Biochemist: The target is a YCII-related domain-containing protein, and the binder is an antibody Fv, numbered sequentially along each chain.

Target: MTTQASAAPSFHVLQYKYVPDILEKRTPFREAHLSKAGEKAAQGRIVLGGALAEPVDSALFVWKNSTTEEIEEFVKADPYILNGLVTDWSIRPYMVMIGQ

Starting binder: VH: EVQLVESGGGLVQPGGSLRLSCAASGFTFSLYYMSWVRQAPGKGLEWVSVIQTGGATYYADSVKGRFTISRHNSKNTLYLQMNSLRAEDTAVYYCARSDIDDPVWGQGTTVTVSS VL: DIVMTQSPSFLSASVGDRVTITCRASQGISTELAWYQQKPGKAPKLLIYAAKHLDSGVPSRFSGSGSGTEFTLTISSLQPEDFATYYCQQFSPSGILTFGQGTKLEIK

Predicted complex (target, then binder):
């Protein structure tokens, strides 16, 4: 009798690069953006998300058990993306060594 | 309309306790850092404490170990439990949505610590 | 910990004057600085965020400038309703707020 081990969780990092003046420009879209990210956090898909600061010019979202395609769907629906606030973004697999 | 309304202030003796509440409305409370800021009579603004969206808390050295910030996201309410109160804790206490580009302040609630 | 130092602590000026208040940070804070106006018995009112951006409804006579460690608030033509105390405030990424000691502006 063999016990099958659970699959290890997978992680990806989504990064955004913001336009200059993001703190002014994001204001009309901020609530909707935070709500969409919050929905993914409630599902256990985003486990860490926020903006880098000093300066505020980028964001980082750590995704768990999510495919690149699922993360791309989030990106395409993000009010920040739809309204031109993000100049560049990337999704990369993330080898978590500490903190899982 | 975004609103923060503080309550629970009053007169207490040194060594006593009070619990402040802040009712939030008009925004998704769980998505924001929330702070308490106080102002003693005739003095400047002093940050007291913050609670982050994930529940992490930070305190000014002057209140650490005596005050506890907490939040109840489903009730849209921020709390400050104040224990071992001292005369220097006498102030107006403001609830604040501590957001770099869209801060919001309540009207304040007065705490007086006096024998 | 960051220390925010305002100057002057007290200022008396006439209607129509140009007024400048300075705030210095003990270390670089980029542009993550706000200015508040507070009148007696009232909560602070945001004037300027991100060092230079006017909050909605703030008169255009108010302006902010600076980055790094030195910041200024300017009132280009002082009005009677501008009697107040002004505070600069730094926002840390952890959510800790640091205030300058305030500048009390009185109208002659």
């Amino acid at each position: 009798m063999t016990t099958q081990a659970s699959a290890a969780p997978s992680f990806h990092v989504l990064q955004y690069k913001y336009v200059p003046d993001i703190l002014e420009k994001r204001t009309p879209f901020r609530e909707a953006h935070l709500s969409k990210a919050g929905e993914k956090a409630a599902q256990g898909r985003i486990v860490l998300g926020g903006a880098l600061a000093e300066p505020v010019d980028s964001a980082l979202f750590v995704w768990k058990n999510s495919t690149t395609e699922e993360i791309e769907e989030f990106v395409k629906a993000d009010p920040y993306i739809l309204n031109g606030l993000v100049t560049d973004w990337s999704i990369r697999p993330y080898m978590v060594m500490i903190g899982q | 309309e975004v609103q923060l309304v503080e309550s629970g202030g009053g007169l207490v003796q040194p060594g006593g306790s009070l619990r402040l509440s802040c009712a939030a409305s008009g925004f998704t409370f769980s998505l924001y850092y929330m702070s308490w800021v106080r102002q003693a009579p005739g003095k400047g603004l002093e940050w007291v404490s913050v609670i982050q969206t994930g529940g992490a808390t930070y305190y000014a050295d002057s209140v650490k170990g005596r005050f506890t910030i907490s939040r109840h996201n489903s009730k849209n309410t921020l709390y400050l439990q104040m224990n071992s109160l001292r005369a220097e804790d006498t102030a107006v206490y403001y609830c604040a949505r501590s957001d770099i580009d869209d801060p919001v302040w309540g009207q304040g609630t007065t705490v007086t610590v006096s024998s | 910990d960051i220390v925010m130092t305002q100057s002057p602590s007290f200022l008396s000026a006439s209607v129509g004057d140009r007024v400048t208040i300075t705030c210095r940070a003990s270390q670089g804070i980029s542009t993550e600085l706000a200015w508040y106006q507070q009148k007696p018995g009232k909560a602070p009112k945001l004037l300027i965020y991100a060092a230079k951006h006017l909050d909605s409804g703030v008169p255009s006579r108010f302006s902010g400038s600076g980055s790094g460690t030195e910041f200024t608030l300017t009132i280009s033509s002082l009005q009677p309703e501008d009697f107040a105390t002004y505070y600069c405030q730094q926002f840390s990424p952890s959510g800790i707020l640091t205030f300058g000691q305030g500048t009390k502006l009185e109208i002659k």

What does the site look like?

Structural biologist: Every structure and binding effect here is computed, not measured. The target offers a helical surface and a neighbouring loop. On the helical side, heavy Asp99 and Asp101 form salt bridges with target Arg30, and Asp101 also pairs with target Arg26. Heavy CDR1 meets target Glu31, Leu34 and Ser35, heavy Ile100 touches target Leu23, and light CDR2 lies against target Leu23 and Glu24. Light CDR1 and CDR3 cover the target loop from Ala53 to Val56.

Biochemist: What affinity change is expected for the variant with heavy D99T and light Y49W?

Structural biologist: A large decrease, so the starting design remains the incumbent, our best so far. The variant has no reliable bound structure. Threonine lacks the charge that pairs with target Arg30, and tryptophan adds bulk beside target Glu24. Either could be responsible.

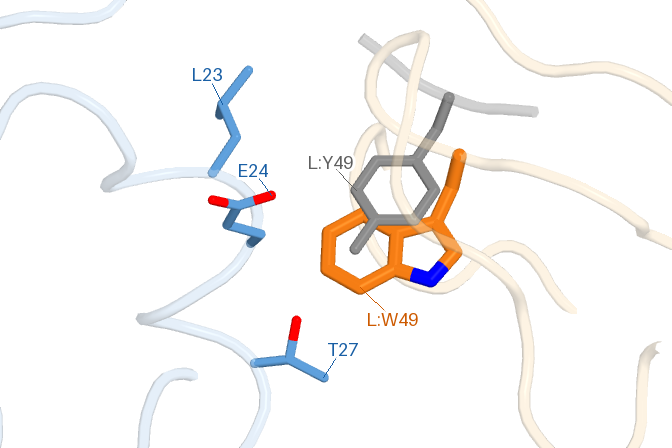
Light Y49W is shown near target Leu23, Glu24 and Thr27, with the old side chain gray, the new one orange and target residues blue. Here and below, any dashes link polar atoms that lie close in one sampled model; the text follows the consensus of the predictions, so the two can differ.

Biochemist: Do heavy D101R and light Y49F, A50G and P93H make the binder less effective?

Structural biologist: Yes, far less by prediction, and its placement becomes uncertain. Arginine replaces an acid facing target Arg26 and Arg30, so repulsion is plausible. However, the light edits also alter residues touching target Leu23, Glu24, Ala53 and Glu54.

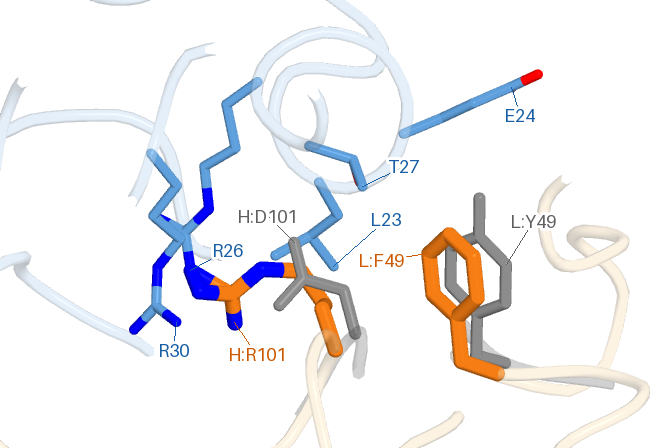
Heavy D101R and light Y49F appear with target Leu23, Glu24, Arg26 and Arg30.

Biochemist: Is light H53Y beneficial, detrimental or neutral?

Structural biologist: It is predicted to be beneficial, and the variant becomes the incumbent. Histidine hydrogen-bonds to target Glu24 and rests against it, while tyrosine keeps only the packing. The larger ring may fit this surface well enough to outweigh the lost bond.

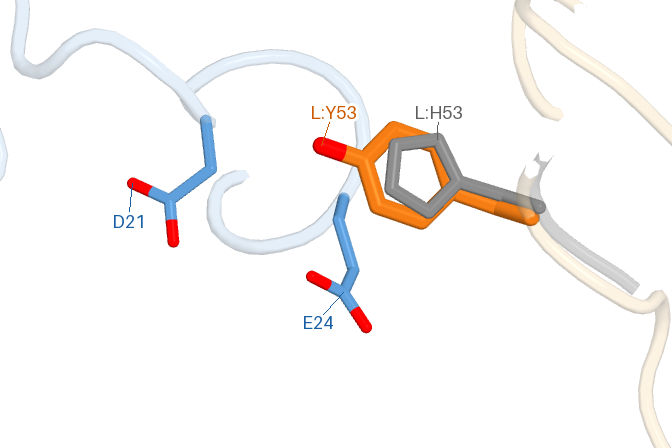
Light H53Y is shown beside target Asp21 and Glu24.

Biochemist: Which way does affinity move with light E32Y?

Structural biologist: Sharply downward in the prediction. Tyrosine keeps the hydrogen bond to the backbone of target Glu54, removes a negative charge near that acid, and adds packing against target Ala53 and Val56. But light Pro93 loses its hold on target Ala53 and Glu54, so the ring may gain its contacts at a neighbour's expense.

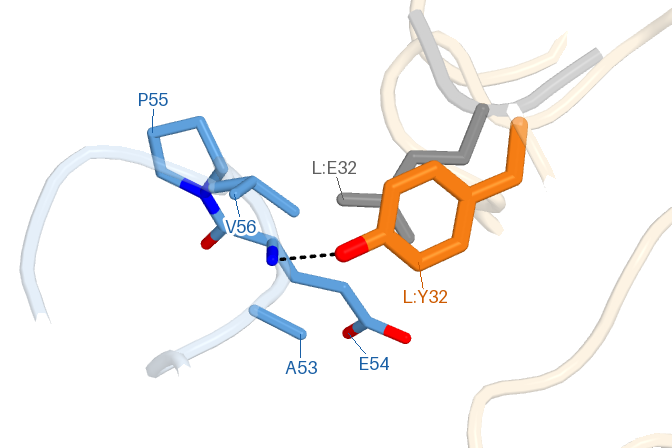
Light E32Y appears with the target loop from Ala53 to Val56.

Biochemist: With heavy L31Y and light S30P, A50N and P93G, is binding tighter or looser than the incumbent's?

Structural biologist: Much looser, as modelled. Heavy Tyr31 reaches target Ser35 as well as Leu34, and light Asn50 still touches target Leu23. Light position 30 loses target Pro55, however, and light Gly93 trades proline's packing for a backbone hydrogen bond to target Glu54. Heavy Thr28 also loses its backbone bond to target Glu31. Reduced loop packing may contribute, but no edit is isolated.

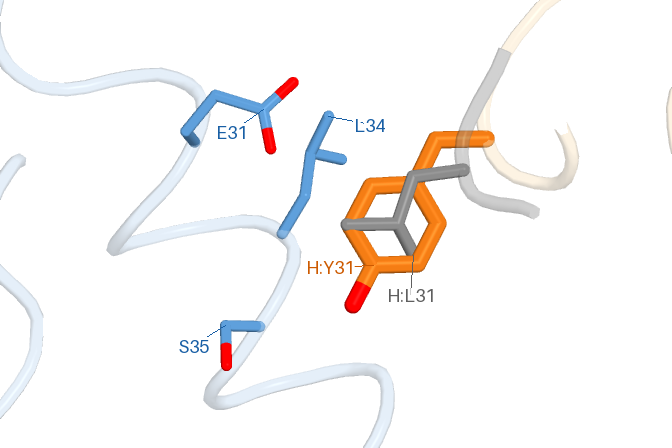
Heavy L31Y is shown with target Glu31, Leu34 and Ser35.

Biochemist: What is the expected affinity change with heavy L31F and light S30F?

Structural biologist: A predicted increase, and both edits carry forward. Heavy Phe31 spans target Leu34 and Ser35, where the incumbent's leucine touches only Leu34. Light Phe30 meets target Glu54 and Pro55 as serine does, but with a broad ring, a shape that often suits proline. Either ring may help, although light Ala50 loses contact with target Leu23.

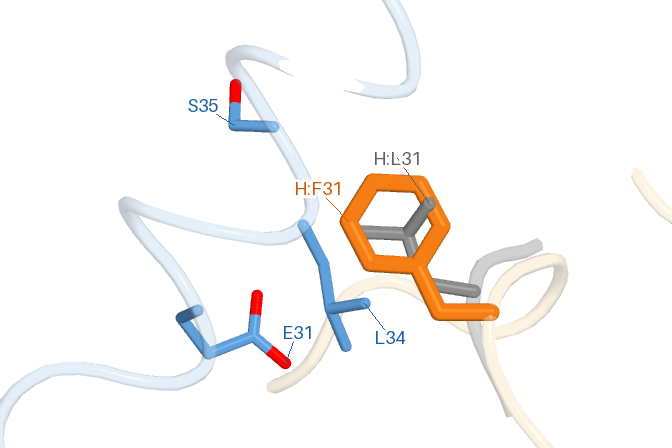
Heavy L31F appears beside target Glu31, Leu34 and Ser35.

Biochemist: Do heavy Y32W, D99L and I100L with light Y53F weaken binding?

Structural biologist: Yes, greatly, according to the prediction, and no dependable complex emerges. The heavy edits remove the tyrosine bonded to target Glu31 and the acid paired with target Arg30. Those losses look more disruptive than the conservative swaps beside target Leu23 and Glu24, though that is inference.

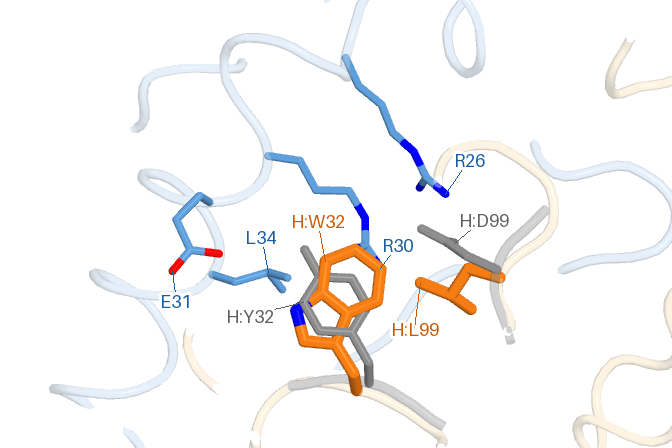
Heavy Y32W and D99L are shown with target Arg26, Arg30, Glu31 and Leu34.

Biochemist: Which label fits heavy F31L with light F30Y, E32L and Y53H: beneficial, detrimental or neutral?

Structural biologist: Strongly detrimental, as computed. Two edits undo earlier changes beside target Leu34 and Glu24, light Tyr30 adds a hydroxyl, and the side chain of light Leu32 cannot hydrogen-bond to the backbone of target Glu54. Without a trustworthy bound structure, the cause stays open.

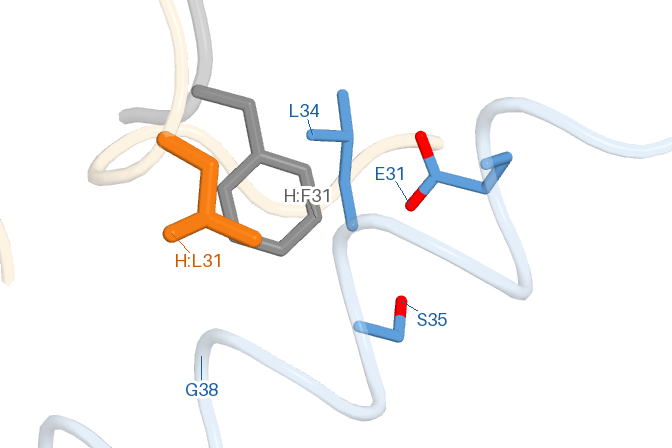
Heavy F31L appears with target Glu31, Leu34, Ser35 and Gly38.

Biochemist: Where does affinity go with heavy I100L and light E32Y?

Structural biologist: It is predicted to stay about level, so the incumbent stands. Heavy Leu100 touches target Leu23 as isoleucine does. Light Tyr32 removes the like-charge pairing, bonds to the backbone of target Glu54 and Val56, and lies against Glu54 and Pro55. This time light Pro93 keeps its contacts, which may explain why tyrosine is tolerated.

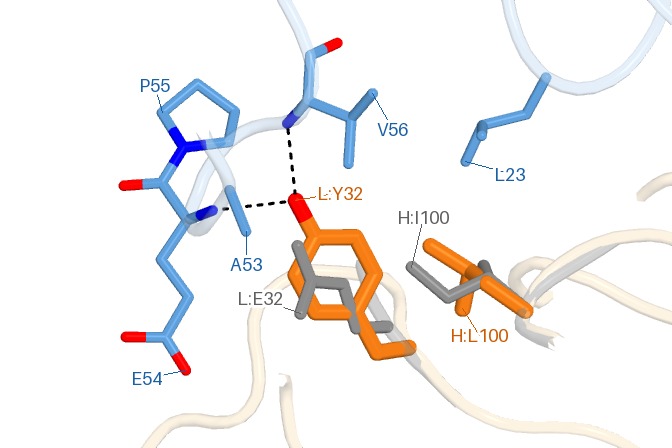
Light E32Y and heavy I100L are shown with target Leu23 and Ala53 to Val56.

Biochemist: Does the light P93L variant bind more tightly or more loosely?

Structural biologist: More loosely, by prediction. Leucine retains target Glu54 but loses Ala53, and light Glu32 loses both its hydrogen bond and its packing with target Glu54. Light positions 32 and 93 seem to depend on each other.

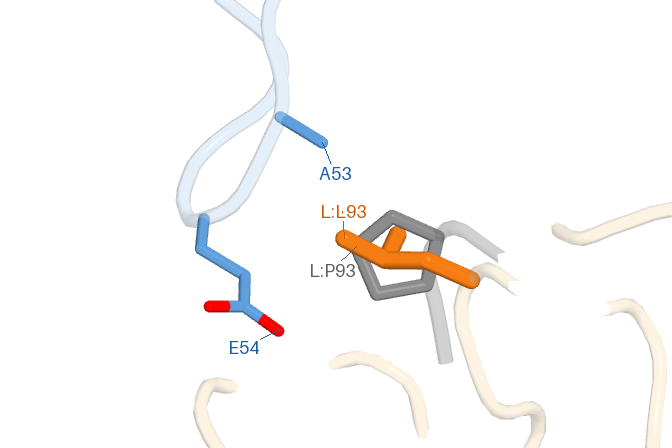
Light P93L appears beside target Ala53 and Glu54.

Biochemist: What change in affinity is expected from light P93Y?

Structural biologist: A computed decrease. Tyrosine keeps target Ala53 but exchanges Glu54 for Val56. Light Phe30 loses target Pro55, and light Glu32 loses its bond to the target backbone, suggesting that the ring unsettles its neighbours.

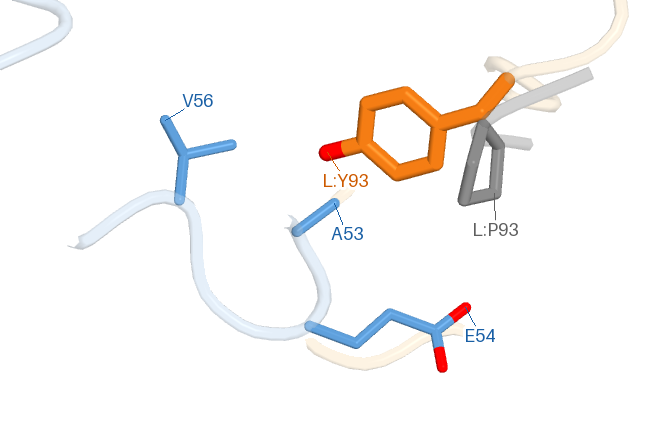
Light P93Y is shown with target Ala53, Glu54 and Val56.

Biochemist: Is the binder less effective with heavy D99N and D102Y plus light Y53L and P93L?

Structural biologist: Yes, much less in the prediction, with no convincing placement on the target. Heavy Asn99 resembles aspartate but cannot form its salt bridge with target Arg30. Heavy Asp102 only grazes target Thr27 in the incumbent, while the light edits replace rings lying against target Glu24 and the loop. The lost salt bridge is a plausible but unproven cause.

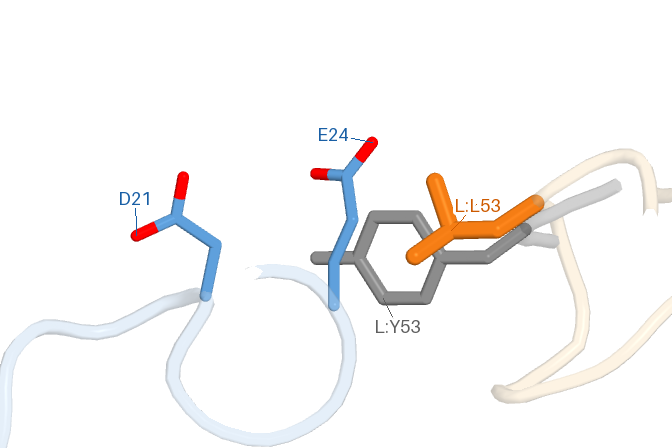
Light Y53L is shown near target Asp21 and Glu24, with the variant laid onto the earlier design's pose.

Biochemist: Are heavy T28Y and I100L with light E32Y and P93L beneficial, detrimental or neutral?

Structural biologist: Beneficial, as modelled, and all four enter the incumbent. Heavy Tyr28 bonds to target Glu31 through its backbone, replacing threonine's side-chain bond, and takes over target Ser35 from heavy Phe31. Heavy Tyr32 gains packing against target Glu31 and Leu34, and heavy Leu100 keeps target Leu23. Light Tyr32 holds target Glu54 without a like charge, while light Leu93 touches only target Ala53. Each light edit is unfavorable alone, so they may accommodate each other here, or the heavy edits may outweigh their cost.

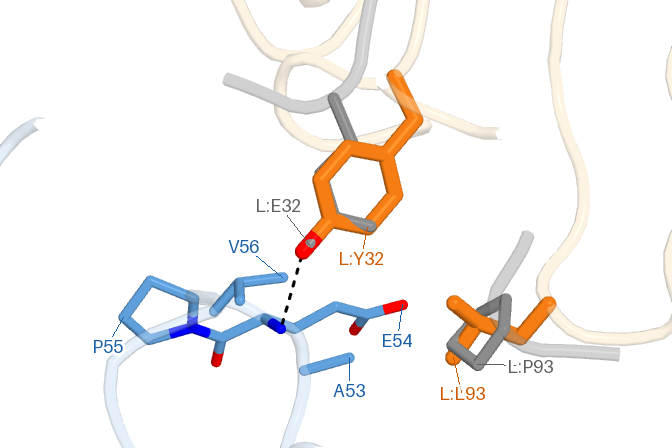
Light E32Y and P93L appear with target Ala53, Glu54, Pro55 and Val56.

Biochemist: In which direction do heavy F31L and G54L move affinity?

Structural biologist: Upward, by prediction, and both are kept. Heavy Leu31 retains target Leu34 but gives up Gly38, whose backbone now hydrogen-bonds to heavy Tyr28, perhaps because the smaller side chain leaves room. Light Tyr53 also gains contact with target Asp21. Heavy position 54 has no consistent target contact before or after, so contacts cannot explain any contribution it makes.

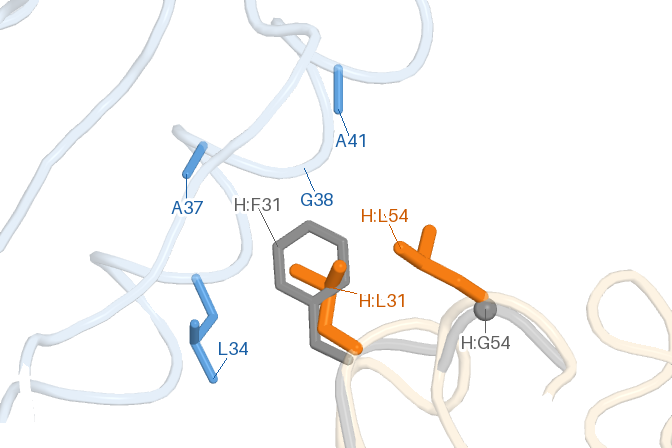
Heavy F31L and G54L are shown with target Leu34, Ala37, Gly38 and Ala41.

Biochemist: Does heavy L100Y give tighter or looser binding than the incumbent?

Structural biologist: Looser binding is predicted. Tyrosine leaves target Leu23 for Val56, which light Tyr32 now touches too. Those gains apparently do not repay the lost hydrophobic contact between the leucines.

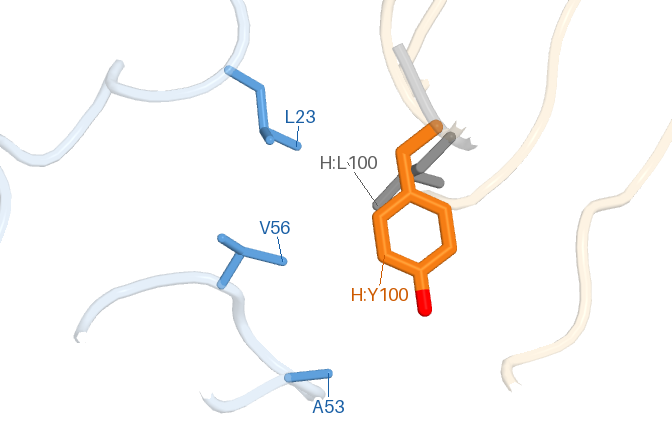
Heavy L100Y appears with target Leu23, Ala53 and Val56.

Biochemist: Which design is best overall?

Structural biologist: The incumbent, carrying heavy T28Y, G54L and I100L with light S30F, E32Y, H53Y and P93L. Heavy position 31 is back to leucine. Its modelled interface is confident, and its predicted binding is far better than the starting design's.

Final binder: VH: EVQLVESGGGLVQPGGSLRLSCAASGFYFSLYYMSWVRQAPGKGLEWVSVIQTLGATYYADSVKGRFTISRHNSKNTLYLQMNSLRAEDTAVYYCARSDLDDPVWGQGTTVTVSS VL: DIVMTQSPSFLSASVGDRVTITCRASQGIFTYLAWYQQKPGKAPKLLIYAAKYLDSGVPSRFSGSGSGTEFTLTISSLQPEDFATYYCQQFSLSGILTFGQGTKLEIK

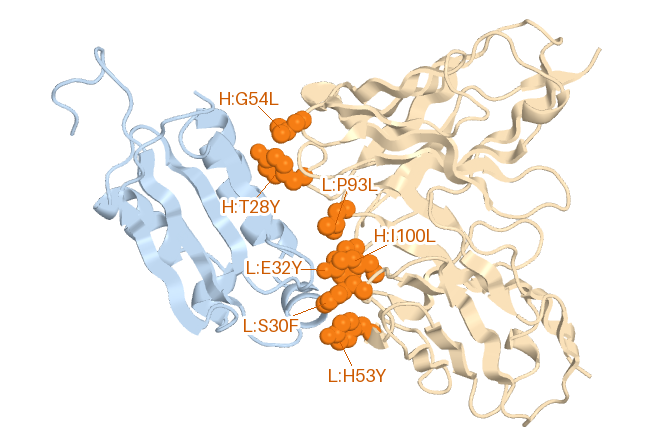
The whole final complex shows the target in pale blue and the binder in pale orange, with side chains that differ from the start as orange spheres.

Biochemist: So what does this target want from a binder?

Structural biologist: The predictions favor a charged centre surrounded by hydrophobic and aromatic packing. Acids at heavy 99 and 101 meet the target arginines, with an aliphatic residue at heavy 100 against target Leu23. Heavy Tyr28, Leu31 and Tyr32 cover the target helix from Glu31 to Gly38, and light Tyr49 and Tyr53 lie against target Glu24. For the target loop, the favored design combines light Phe30, a backbone-bonding Tyr32 and Leu93.

They disfavor tyrosine at heavy 100, and changing light 32 or 93 alone in the ways tried. Every variant lacking either central acid also fares badly, though always alongside other edits. Above all, they favor judging neighbours together, avoiding bulk that gains one contact but disrupts the packing around it.